Researcher: The target is a bacterial uracil-DNA glycosylase-like domain-containing protein, with this sequence: MDKQFVSNNTIVTKMLKDPAIMAVAGNVGLVPSEGRIGAKVMFVGESPTKLNTELGRPFMGMGGSILNSILADSGLKRDDVYITNVVRWLVSEDPKDFKTAAEVCRKYLLEEIKMVRPRIIIALGKKPFEALTQKPINLRQDHGKVVTVEGYPVLATYHPNGLRYVRGGRRVVVGDILNSYQPS

The starting binder is a nanobody, numbered sequentially along its chain: QVQLQESGGGLVQPGGSLTLSCAASGYTDDNFSVGWFRQAPGKENEGVAAIDWSDGSATYADSVKGRFTISRDNAKDTVYLRMNSLKPEDTAIYYCASIRLNYRVYTRRLYWGQGTQVTVSS

Predicted complex (target, then binder):
Amino acid sequence: MDKQFVSNNTIVTKMLKDPAIMAVAGNVGLVPSEGRIGAKVMFVGESPTKLNTELGRPFMGMGGSILNSILADSGLKRDDVYITNVVRWLVSEDPKDFKTAAEVCRKYLLEEIKMVRPRIIIALGKKPFEALTQKPINLRQDHGKVVTVEGYPVLATYHPNGLRYVRGGRRVVVGDILNSYQPS
Amino acid sequence: QVQLQESGGGLVQPGGSLTLSCAASGYTDDNFSVGWFRQAPGKENEGVAAIDWSDGSATYADSVKGRFTISRDNAKDTVYLRMNSLKPEDTAIYYCASIRLNYRVYTRRLYWGQGTQVTVSS
């Protein structure tokens, strides 16, 4: 048993058996979420990387290191948050493939949110925010915006992998989190 | 390796019923599922229903819940998809597939049948 993280495989096990997911994901491996039920903050990314798939964990490698820095700078511990993705498998670079995958995954993401009951959801990037809210967003103008989905507040901010193109870098994400959530 | 043969497609009026069959052979254990999938002209493949061969548990797409029933007959090594209350949007080529799940790494392996046409029109 790995003592350094807690995997939540309830949702991914349901997805593995779902013919709607089978039709879109085919033989590609699914990546479980990480964190505990009752976590107050839930982070939602886009989809797993190849490394995430090999390790069976979300947000590993470079994106994971940046997320860990954001957590630390925000006064959060990785053990105390919930980390998931809109899509649970590695998706091709064709934008239509992410849109199709996100559509069949959305009911599972909503079920996961209701299972965890977070106080706030951090949408890490345009794609996760739009998949959750079904509303378009311009992050340069609107990062830090909160929109309610099914009674849960969803904060829009940048994905860790895109921060090299953002003035202020990860401090923008930290600022967005701290303006919307103060850890106890 | 599992071999699959679909049958039972045809033309039916809206509100009608049809039963598809998928004969499965060549398996060496019961650690697989059989699923039904469909593809309408110009549309993406859509999963319809799947049944676990070992315990008979079934899963359905939301679009067909309450209208379609997947079942198995172990004596005939056959999976059935009973389709009731058919609508024009159910028109498609229907495929069965054998599905082997790996719960350790959350992967699937699918082997496809040849397909059978279902047409729902007045």
């Amino acid at each position: 048993m790995d003592k350094q993280f807690v995997s939540n495989n309830t949702i991914v096990t349901k997805m593995l058996k779902d013919p709607a997911i089978m039709a879109v994901a085919g033989n590609v491996g699914l990546v479980p979420s990480e964190g505990r039920i009752g976590a107050k903050v839930m982070f939602v990314g886009e989809s797993p990387t190849k490394l995430n798939t090999e390790l069976g964990r979300p947000f590993m490698g470079m994106g994971g290191s940046i997320l860990n820095s954001i957590l630390a700078d925000s006064g959060l511990k990785r053990d105390d948050v919930y980390i998931t993705n809109v899509v649970r498998w590695l998706v091709s670079e064709d934008p239509k493939d992410f849109k199709t995958a996100a559509e069949v995954c959305r009911k599972y993401l909503l079920e996961e949110i209701k299972m965890v009951r977070p106080r706030i959801i951090i949408a890490l990037g345009k794609k996760p925010f739009e998949a959750l809210t079904q509303k378009p967003i311009n992050l340069r103008q609107d990062h830090g915006k909160v929109v309610t989905v099914e009674g849960y507040p969803v904060l829009a901010t940048y994905h860790p992998n895109g921060l090299r193109y953002v003035r202020g870098g990860r401090r923008v994400v930290v600022g967005d989190i701290l303006n919307s959530y103060q850890p106890s | 390796q599992v071999q699959l043969q679909e049958s039972g497609g045809g033309l039916v009026q809206p509100g009608g019923s049809l039963t598809l069959s998928c004969a499965a052979s060549g398996y060496t254990d019961d650690n697989f599922s059989v699923g039904w999938f469909r593809q309408a002209p110009g549309k993406e493949n859509e999963g319809v229903a799947a049944i676990d061969w070992s315990d008979g548990s079934a899963t359905y797409a939301d679009s067909v819940k309450g209208r379609f029933t997947i079942s198995r007959d172990n004596a005939k090594d056959t999976v059935y998809l009973r389709m009731n209350s058919l609508k024009p949007e159910d028109t498609a080529i229907y495929y069965c597939a054998s599905i082997r799940l790996n719960y350790r790494v959350y992967t699937r392996r699918l082997y496809w049948g040849q397909g059978t046409q279902v047409t729902v029109s007045s």

Modeller: Every structure and binding effect here is computed rather than measured.

Researcher: In the binder's CDR3 loop, Tyr106 lies against target Asn9, Val12, Leu16, Leu30 and Pro32, hydrogen bonding to Asn9 and, backbone to backbone, to Leu30. Is Y106F expected to increase affinity?

Modeller: No; essentially no change is expected. Phenylalanine loses the Asn9 hydrogen bond but keeps the other contacts, so the ring seems to matter more than the hydroxyl. The starting design remains the running best.

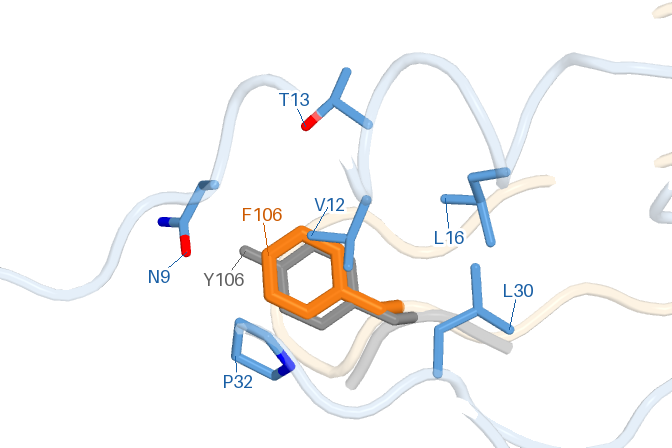
Y106F beside target Asn9, Val12, Leu16, Leu30 and Pro32, with the old side chain gray, the new one orange and the target's residues blue. Only one of the repeated predictions is pictured each time, with dashes for its possible hydrogen bonds; the text goes by what most predictions agree on, which may be fewer bonds.

Researcher: Binder Leu101, also in CDR3, rests on target Leu16. What verdict would you give L101R?

Modeller: Very unfavourable; predicted binding drops sharply, and the mutant has no reliable docking position. A positive charge probably suits neither the hydrophobic Leu16 nor the target's neighbouring Lys17.

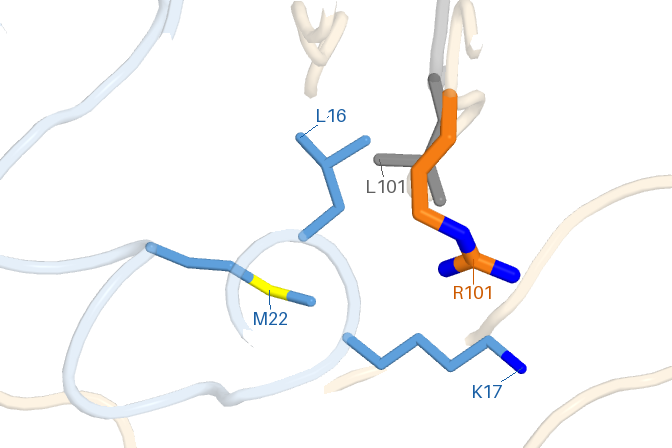
L101R with target Leu16, Lys17 and Met22.

Researcher: Hypothetically, would Y106K, replacing the binder's ring beside target Val12, Leu30 and Pro32, make binding worse or better?

Modeller: Worse, by prediction. Lysine keeps the backbone bond to Leu30 and much of the packing, but loses Pro32 and the Asn9 hydrogen bond. Phenylalanine manages without that bond, so the likelier problem is a thin, charged chain covering a largely nonpolar patch.

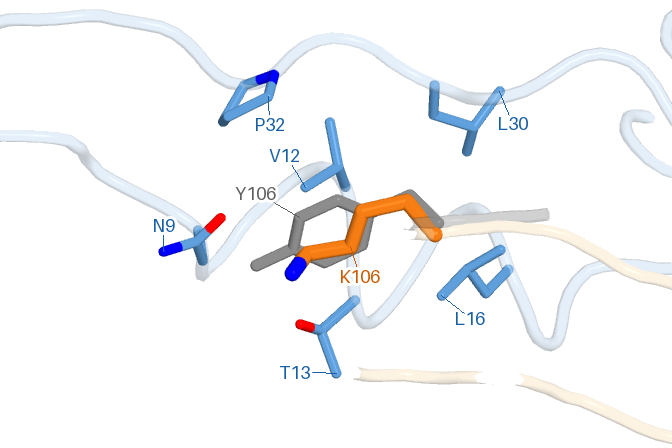
Y106K among target Asn9, Val12, Leu16, Leu30 and Pro32.

Researcher: Besides Tyr106 on that patch, the binder has CDR2 Thr59 against target Pro19, and CDR3 Arg108 lying on target Leu16 and Met22 while hydrogen bonding to the Gly26 backbone. True or false: T59H+Y106D+R108Y would outperform the running best.

Modeller: False, it is predicted to underperform badly, with no dependable pose. Aspartate on a nonpolar patch and the loss of arginine's hydrogen bond are both plausible causes, but this mutant cannot separate the edits.

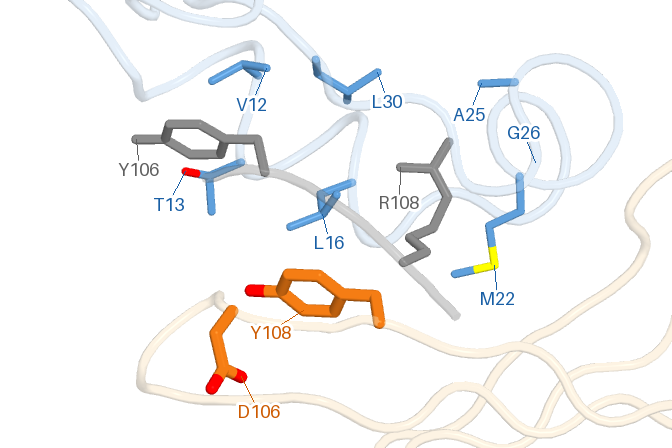
R108Y and Y106D laid onto the earlier design's pose, near target Val12, Leu16, Met22, Gly26 and Leu30.

Researcher: Binder Asn102, in CDR3, only grazes target Leu16. In the model, does N102D tighten or loosen the complex?

Modeller: Neither; the modelled complex is about as tight as before. Aspartate grazes Leu16 too, and its similar size and marginal position probably let the charge pass. Asn102 stays.

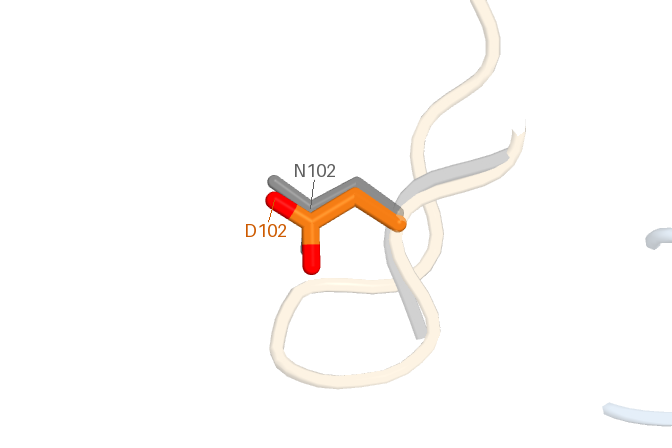
N102D, with no target residue close enough to be drawn.

Researcher: In CDR3, Tyr103 covers target Thr13, Leu16 and Lys17, while Leu110 sits on target Gly26 and hydrogen bonds through its backbone to Asn27. Is Y103L+L110T expected to increase affinity?

Modeller: No; a decrease is expected. Leu103 only brushes Thr13 and Leu16, though binder Leu101 now reaches Lys17. Thr110 hydrogen bonds to Asn27 but leaves Gly26. Both positions give up packing, so either could be responsible.

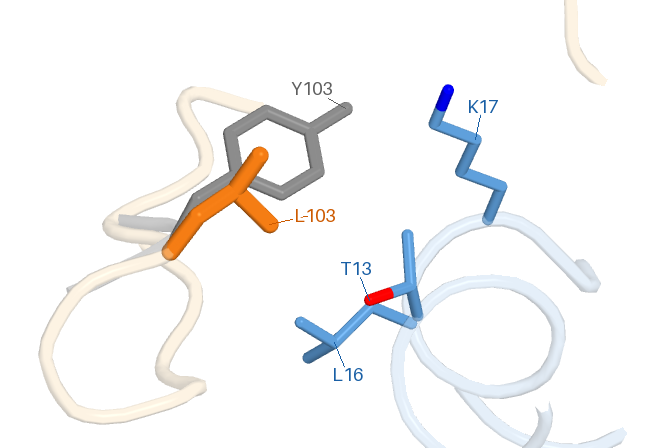
Y103L next to target Thr13, Leu16 and Lys17.

Researcher: The binder's Leu101 meets target Leu16, its Leu110 meets Gly26 and Asn27, and its Arg109, between them in CDR3, just skims Asn27. What is your verdict on L101D+R109F+L110Y?

Modeller: Very unfavourable; predicted binding falls steeply and no trustworthy complex emerges. Like L101R, this puts a charge against the target's Leu16, which makes L101D a suspect, but the new aromatic rings could also contribute.

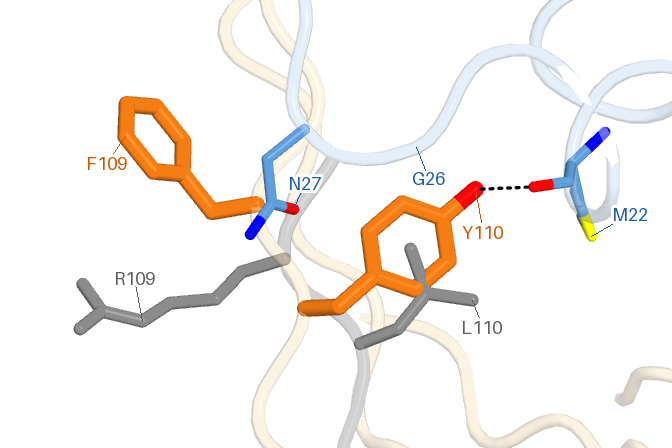
L110Y and R109F near target Met22, Gly26 and Asn27.

Researcher: Would L110M alone, at the binder position over target Gly26 and Asn27, make binding worse or better?

Modeller: Better, in the prediction. Met110 packs against target Met22 instead, and binder Arg108 gains a hydrogen bond to the backbone of target Met15. The longer, flexible side chain seems to reach a hydrophobic partner that branched leucine misses. This mutant becomes the running best.

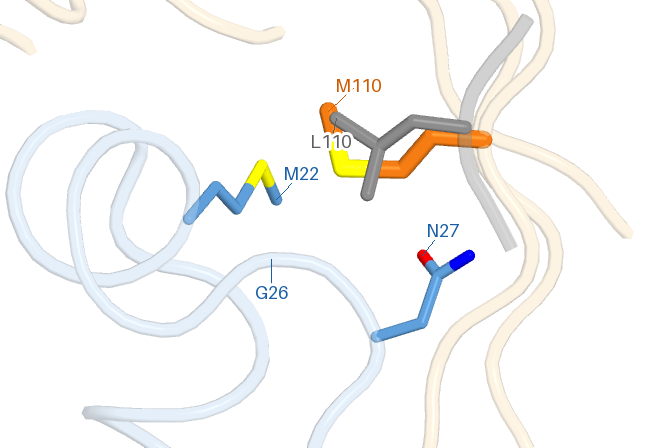
L110M with target Met22, Gly26 and Asn27.

Researcher: Binder Met110 now touches target Met22, and Tyr106 still covers the patch around target Val12 and Leu30. True or false: Y106F+M110K would outperform the running best.

Modeller: False, it is expected to fall far short, with no convincing pose. Y106F alone is neutral in the starting design, so suspicion falls on M110K, which brings a charge to the nonpolar Met22. That edit is not isolated, however.

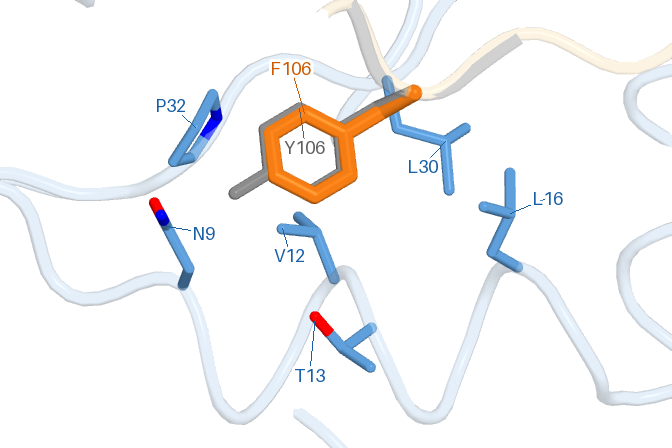
Y106F surrounded by target Asn9, Val12, Leu16, Leu30 and Pro32.

Researcher: Next to the binder's Tyr106 and its patch, Thr107 lightly touches target Leu16, Asn27 and Gly29. Does Y106G+T107R tighten or loosen the modelled complex?

Modeller: It loosens the modelled complex greatly, leaving the binder's placement uncertain. Glycine removes the ring and makes the loop more flexible, while arginine adds bulk and charge next door. Either could disrupt the fit.

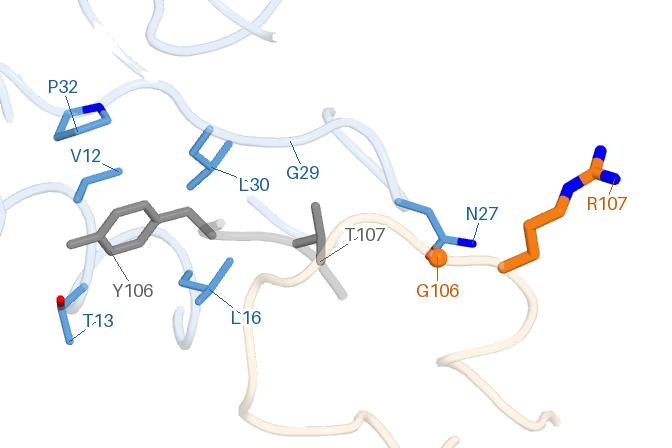
Y106G and T107R laid onto the earlier design's pose, by target Val12, Leu16, Asn27, Gly29, Leu30 and Pro32.

Researcher: Binder Asp30, in CDR1, has no lasting target contact, and Val105, in CDR3, just brushes target Gly29 and Leu30. Is D30S+V105T expected to increase affinity?

Modeller: Yes, an increase is expected, though the contacts don't explain it. Ser30 makes no stable contact and Thr105 brushes the same residues. The binder's framework Phe37 even loses target Pro19, and its Tyr106 loses target Leu16. Both edits join L110M in the running best.

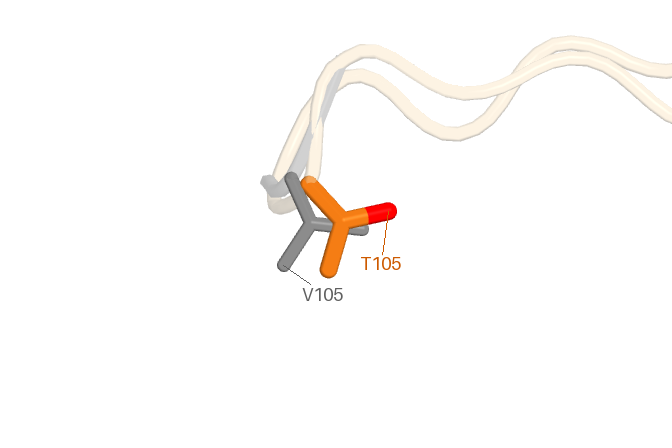
V105T, with no target residue near enough to appear.

Researcher: Binder Tyr106 now contacts target Asn9, Val12, Leu30 and Pro32, with hydrogen bonds to Asn9 and Leu30. What verdict would you give Y106R?

Modeller: Unfavourable; predicted binding goes down. Arginine keeps Val12, Leu30 and Pro32 and adds another hydrogen bond to the Leu30 backbone, but loses Asn9 entirely. As with lysine, a charged chain seems a poor substitute for an aromatic ring here.

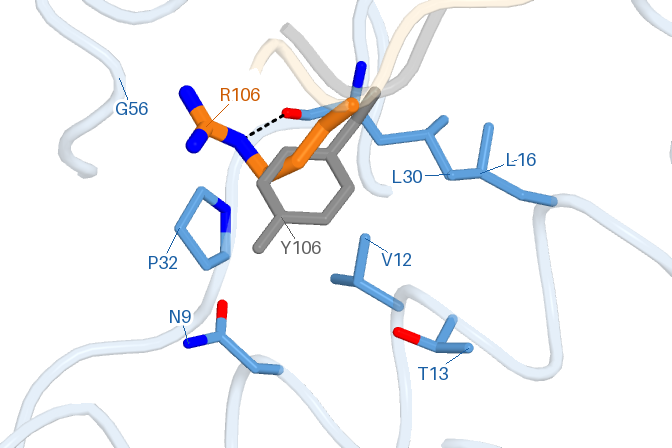
Y106R amid target Asn9, Val12, Leu30 and Pro32.

Researcher: Binder Thr105 skims target Gly29 and Leu30. In this design Met110 lies on target Met22 and Gly26, its backbone bonded to Asn27. Would T105V+M110L make binding worse or better?

Modeller: Worse, according to the model. Val105 grazes only Leu30, Leu110 loses Met22, and binder Arg108 loses a hydrogen bond to the backbone of target Leu16. The binder regains its Phe37 contact with Pro19 and its Tyr106 contact with Leu16, evidently without compensating. This fits the earlier gain from methionine, although both reversions may contribute.

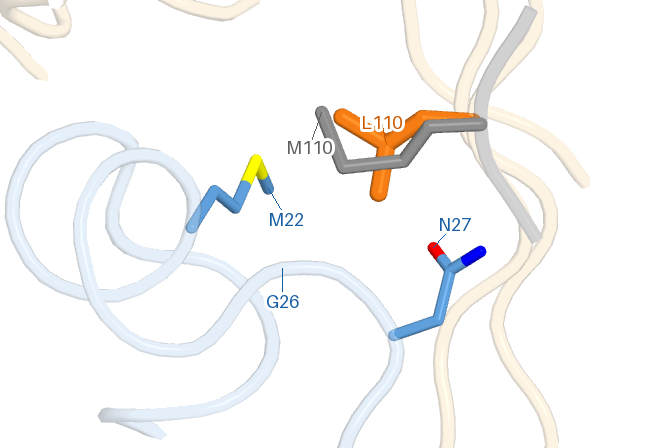
M110L alongside target Met22, Gly26 and Asn27.

Researcher: Binder Arg108 lies across target Leu16 and Met22 and hydrogen bonds to the backbones of Leu16 and Gly26. True or false: R108P would outperform the running best.

Modeller: False, it is predicted to underperform by a wide margin. Proline touches Leu16 and Asn27, but loses Met22 and both hydrogen bonds. Arginine probably works because its long stem packs while its tip donates hydrogen bonds to the target's backbone. Proline has no such donor and may also distort the loop.

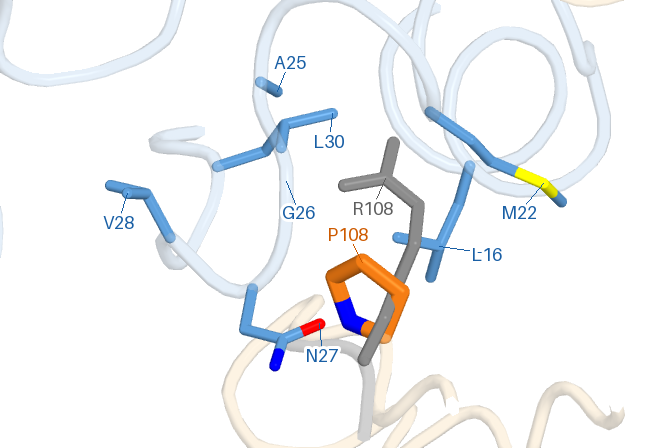
R108P facing target Leu16, Met22, Gly26 and Asn27.

Researcher: The binder has Leu101 on target Leu16, Tyr103 on Thr13, Leu16 and Lys17, and Tyr106 on Asn9, Val12, Leu30 and Pro32. Does L101W+Y103F+Y106G tighten or loosen the modelled complex?

Modeller: It loosens it severely, and the model finds no settled arrangement. Losing the ring at 106 is a likely cause, given the other substitutions there, but bulky tryptophan may also crowd Leu16. No edit can be singled out.

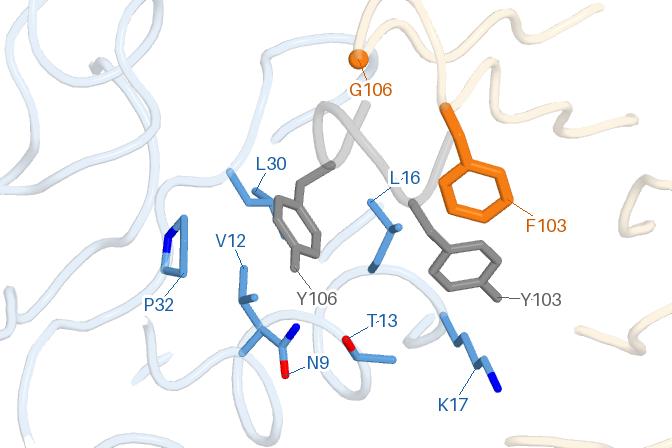
Y106G and Y103F laid onto the earlier design's pose, near target Val12, Thr13, Leu16, Lys17, Leu30 and Pro32.

Researcher: Binder Asp29 and Ser33, in CDR1, make no persistent target contact, while Tyr103 covers target Thr13, Leu16 and Lys17. Is D29S+S33A+Y103L expected to increase affinity?

Modeller: Yes, an increase is expected. Ser29 and Ala33 still make no stable contact, and Leu103 only grazes Thr13 and Leu16. However, target Lys17 now forms a salt bridge with Asp52 in the binder's CDR2 and packs against binder Leu101, while Phe37 regains target Pro19. Removing the ring may free Lys17 for these partners. Yet Y103L also appears in the weaker Y103L+L110T mutant, so credit belongs to the combination, which becomes the running best.

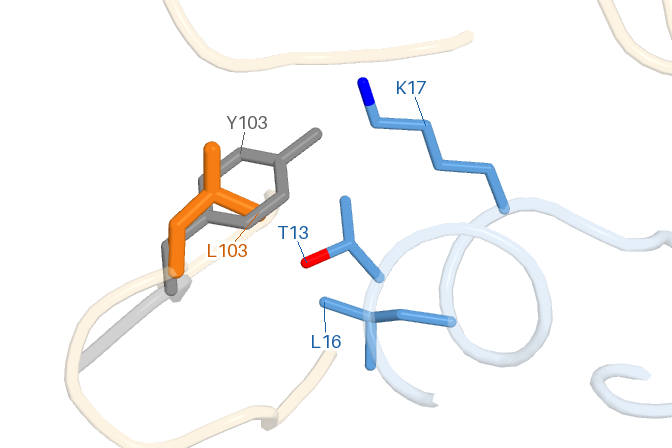
Y103L by target Thr13, Leu16 and Lys17.

Researcher: Binder Leu103 has just that light touch on target Thr13 and Leu16. What is your verdict on L103Q?

Modeller: Very unfavourable; predicted binding drops a long way. Glutamine holds no target contact, and the interface shifts. The binder's Phe32 and Tyr106 gain Leu16 and its Ala50 gains Met22, but Leu101 loses Lys17, Arg108 loses its Gly26 hydrogen bond and Met110 loses Met22. Nonpolar bulk at 103, from leucine or tyrosine, may help keep the loop seated.

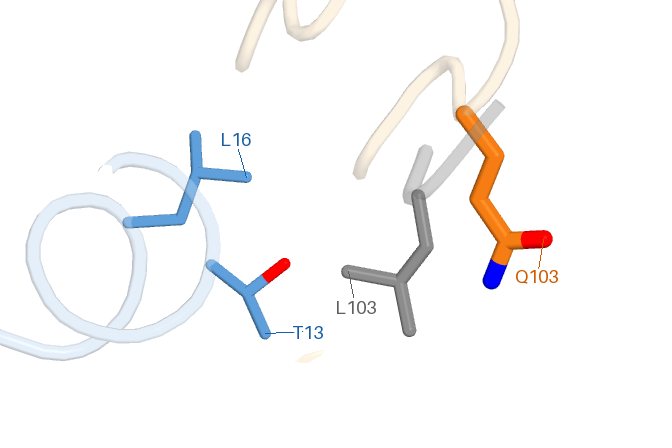
L103Q near target Thr13 and Leu16.

Researcher: Binder Asn102 still grazes target Leu16. Would N102I make binding worse or better?

Modeller: Worse, as modelled. Isoleucine makes no lasting target contact, although binder Thr107 gains packing on target Gly29. The contacts say little about why. Since aspartate is tolerated, the loop may prefer a small polar residue here to a branched hydrophobic one.

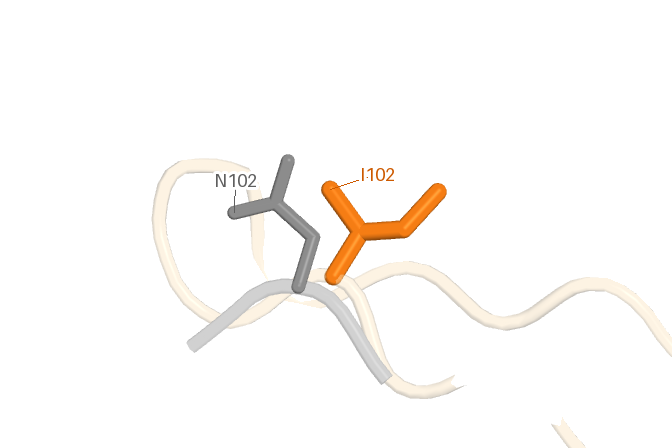
N102I, with no target residue within drawing range.

Researcher: Which design is best overall?

Modeller: The one carrying D29S+D30S+S33A+Y103L+V105T+L110M. It is predicted to bind far better than the start, with a confidently modelled interface. Its sequence is: QVQLQESGGGLVQPGGSLTLSCAASGYTSSNFAVGWFRQAPGKENEGVAAIDWSDGSATYADSVKGRFTISRDNAKDTVYLRMNSLKPEDTAIYYCASIRLNLRTYTRRMYWGQGTQVTVSS

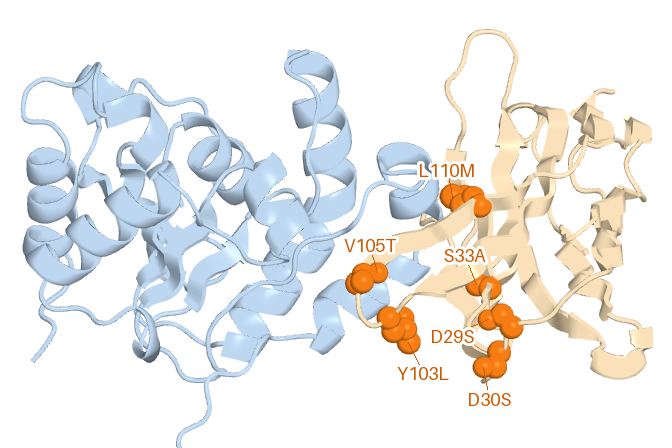
The whole final complex, with the target pale blue, the binder pale orange and side chains that differ from the start as orange spheres.

Researcher: What does this target want from a binder?

Modeller: The predictions favour nonpolar cover for the target's helical Val12, Leu16, Pro19 and Met22 and its loop residues Leu30 and Pro32, supported by backbone hydrogen bonds. CDR3 supplies most of this. It does best with an aromatic ring at 106, arginine at 108 to both pack and bond, leucine at 101 against Leu16, and methionine at 110 to reach Met22. Position 103 favours nonpolar bulk, and 102 a small polar side chain.

Around that core, the binder's Phe37, Ala50 and Thr59 meet target Pro19, Ile99 meets Met22, and Asp52 pairs with Lys17, though none is varied alone. The CDR1 edits and Thr105 come with predicted gains, but their individual roles are unclear.

The predictions argue against arginine at 101, a positive charge at 106, proline at 108, glutamine at 103 and isoleucine at 102. From combined edits only, they also caution against aspartate at 101 or 106, glycine at 106 and lysine at 110.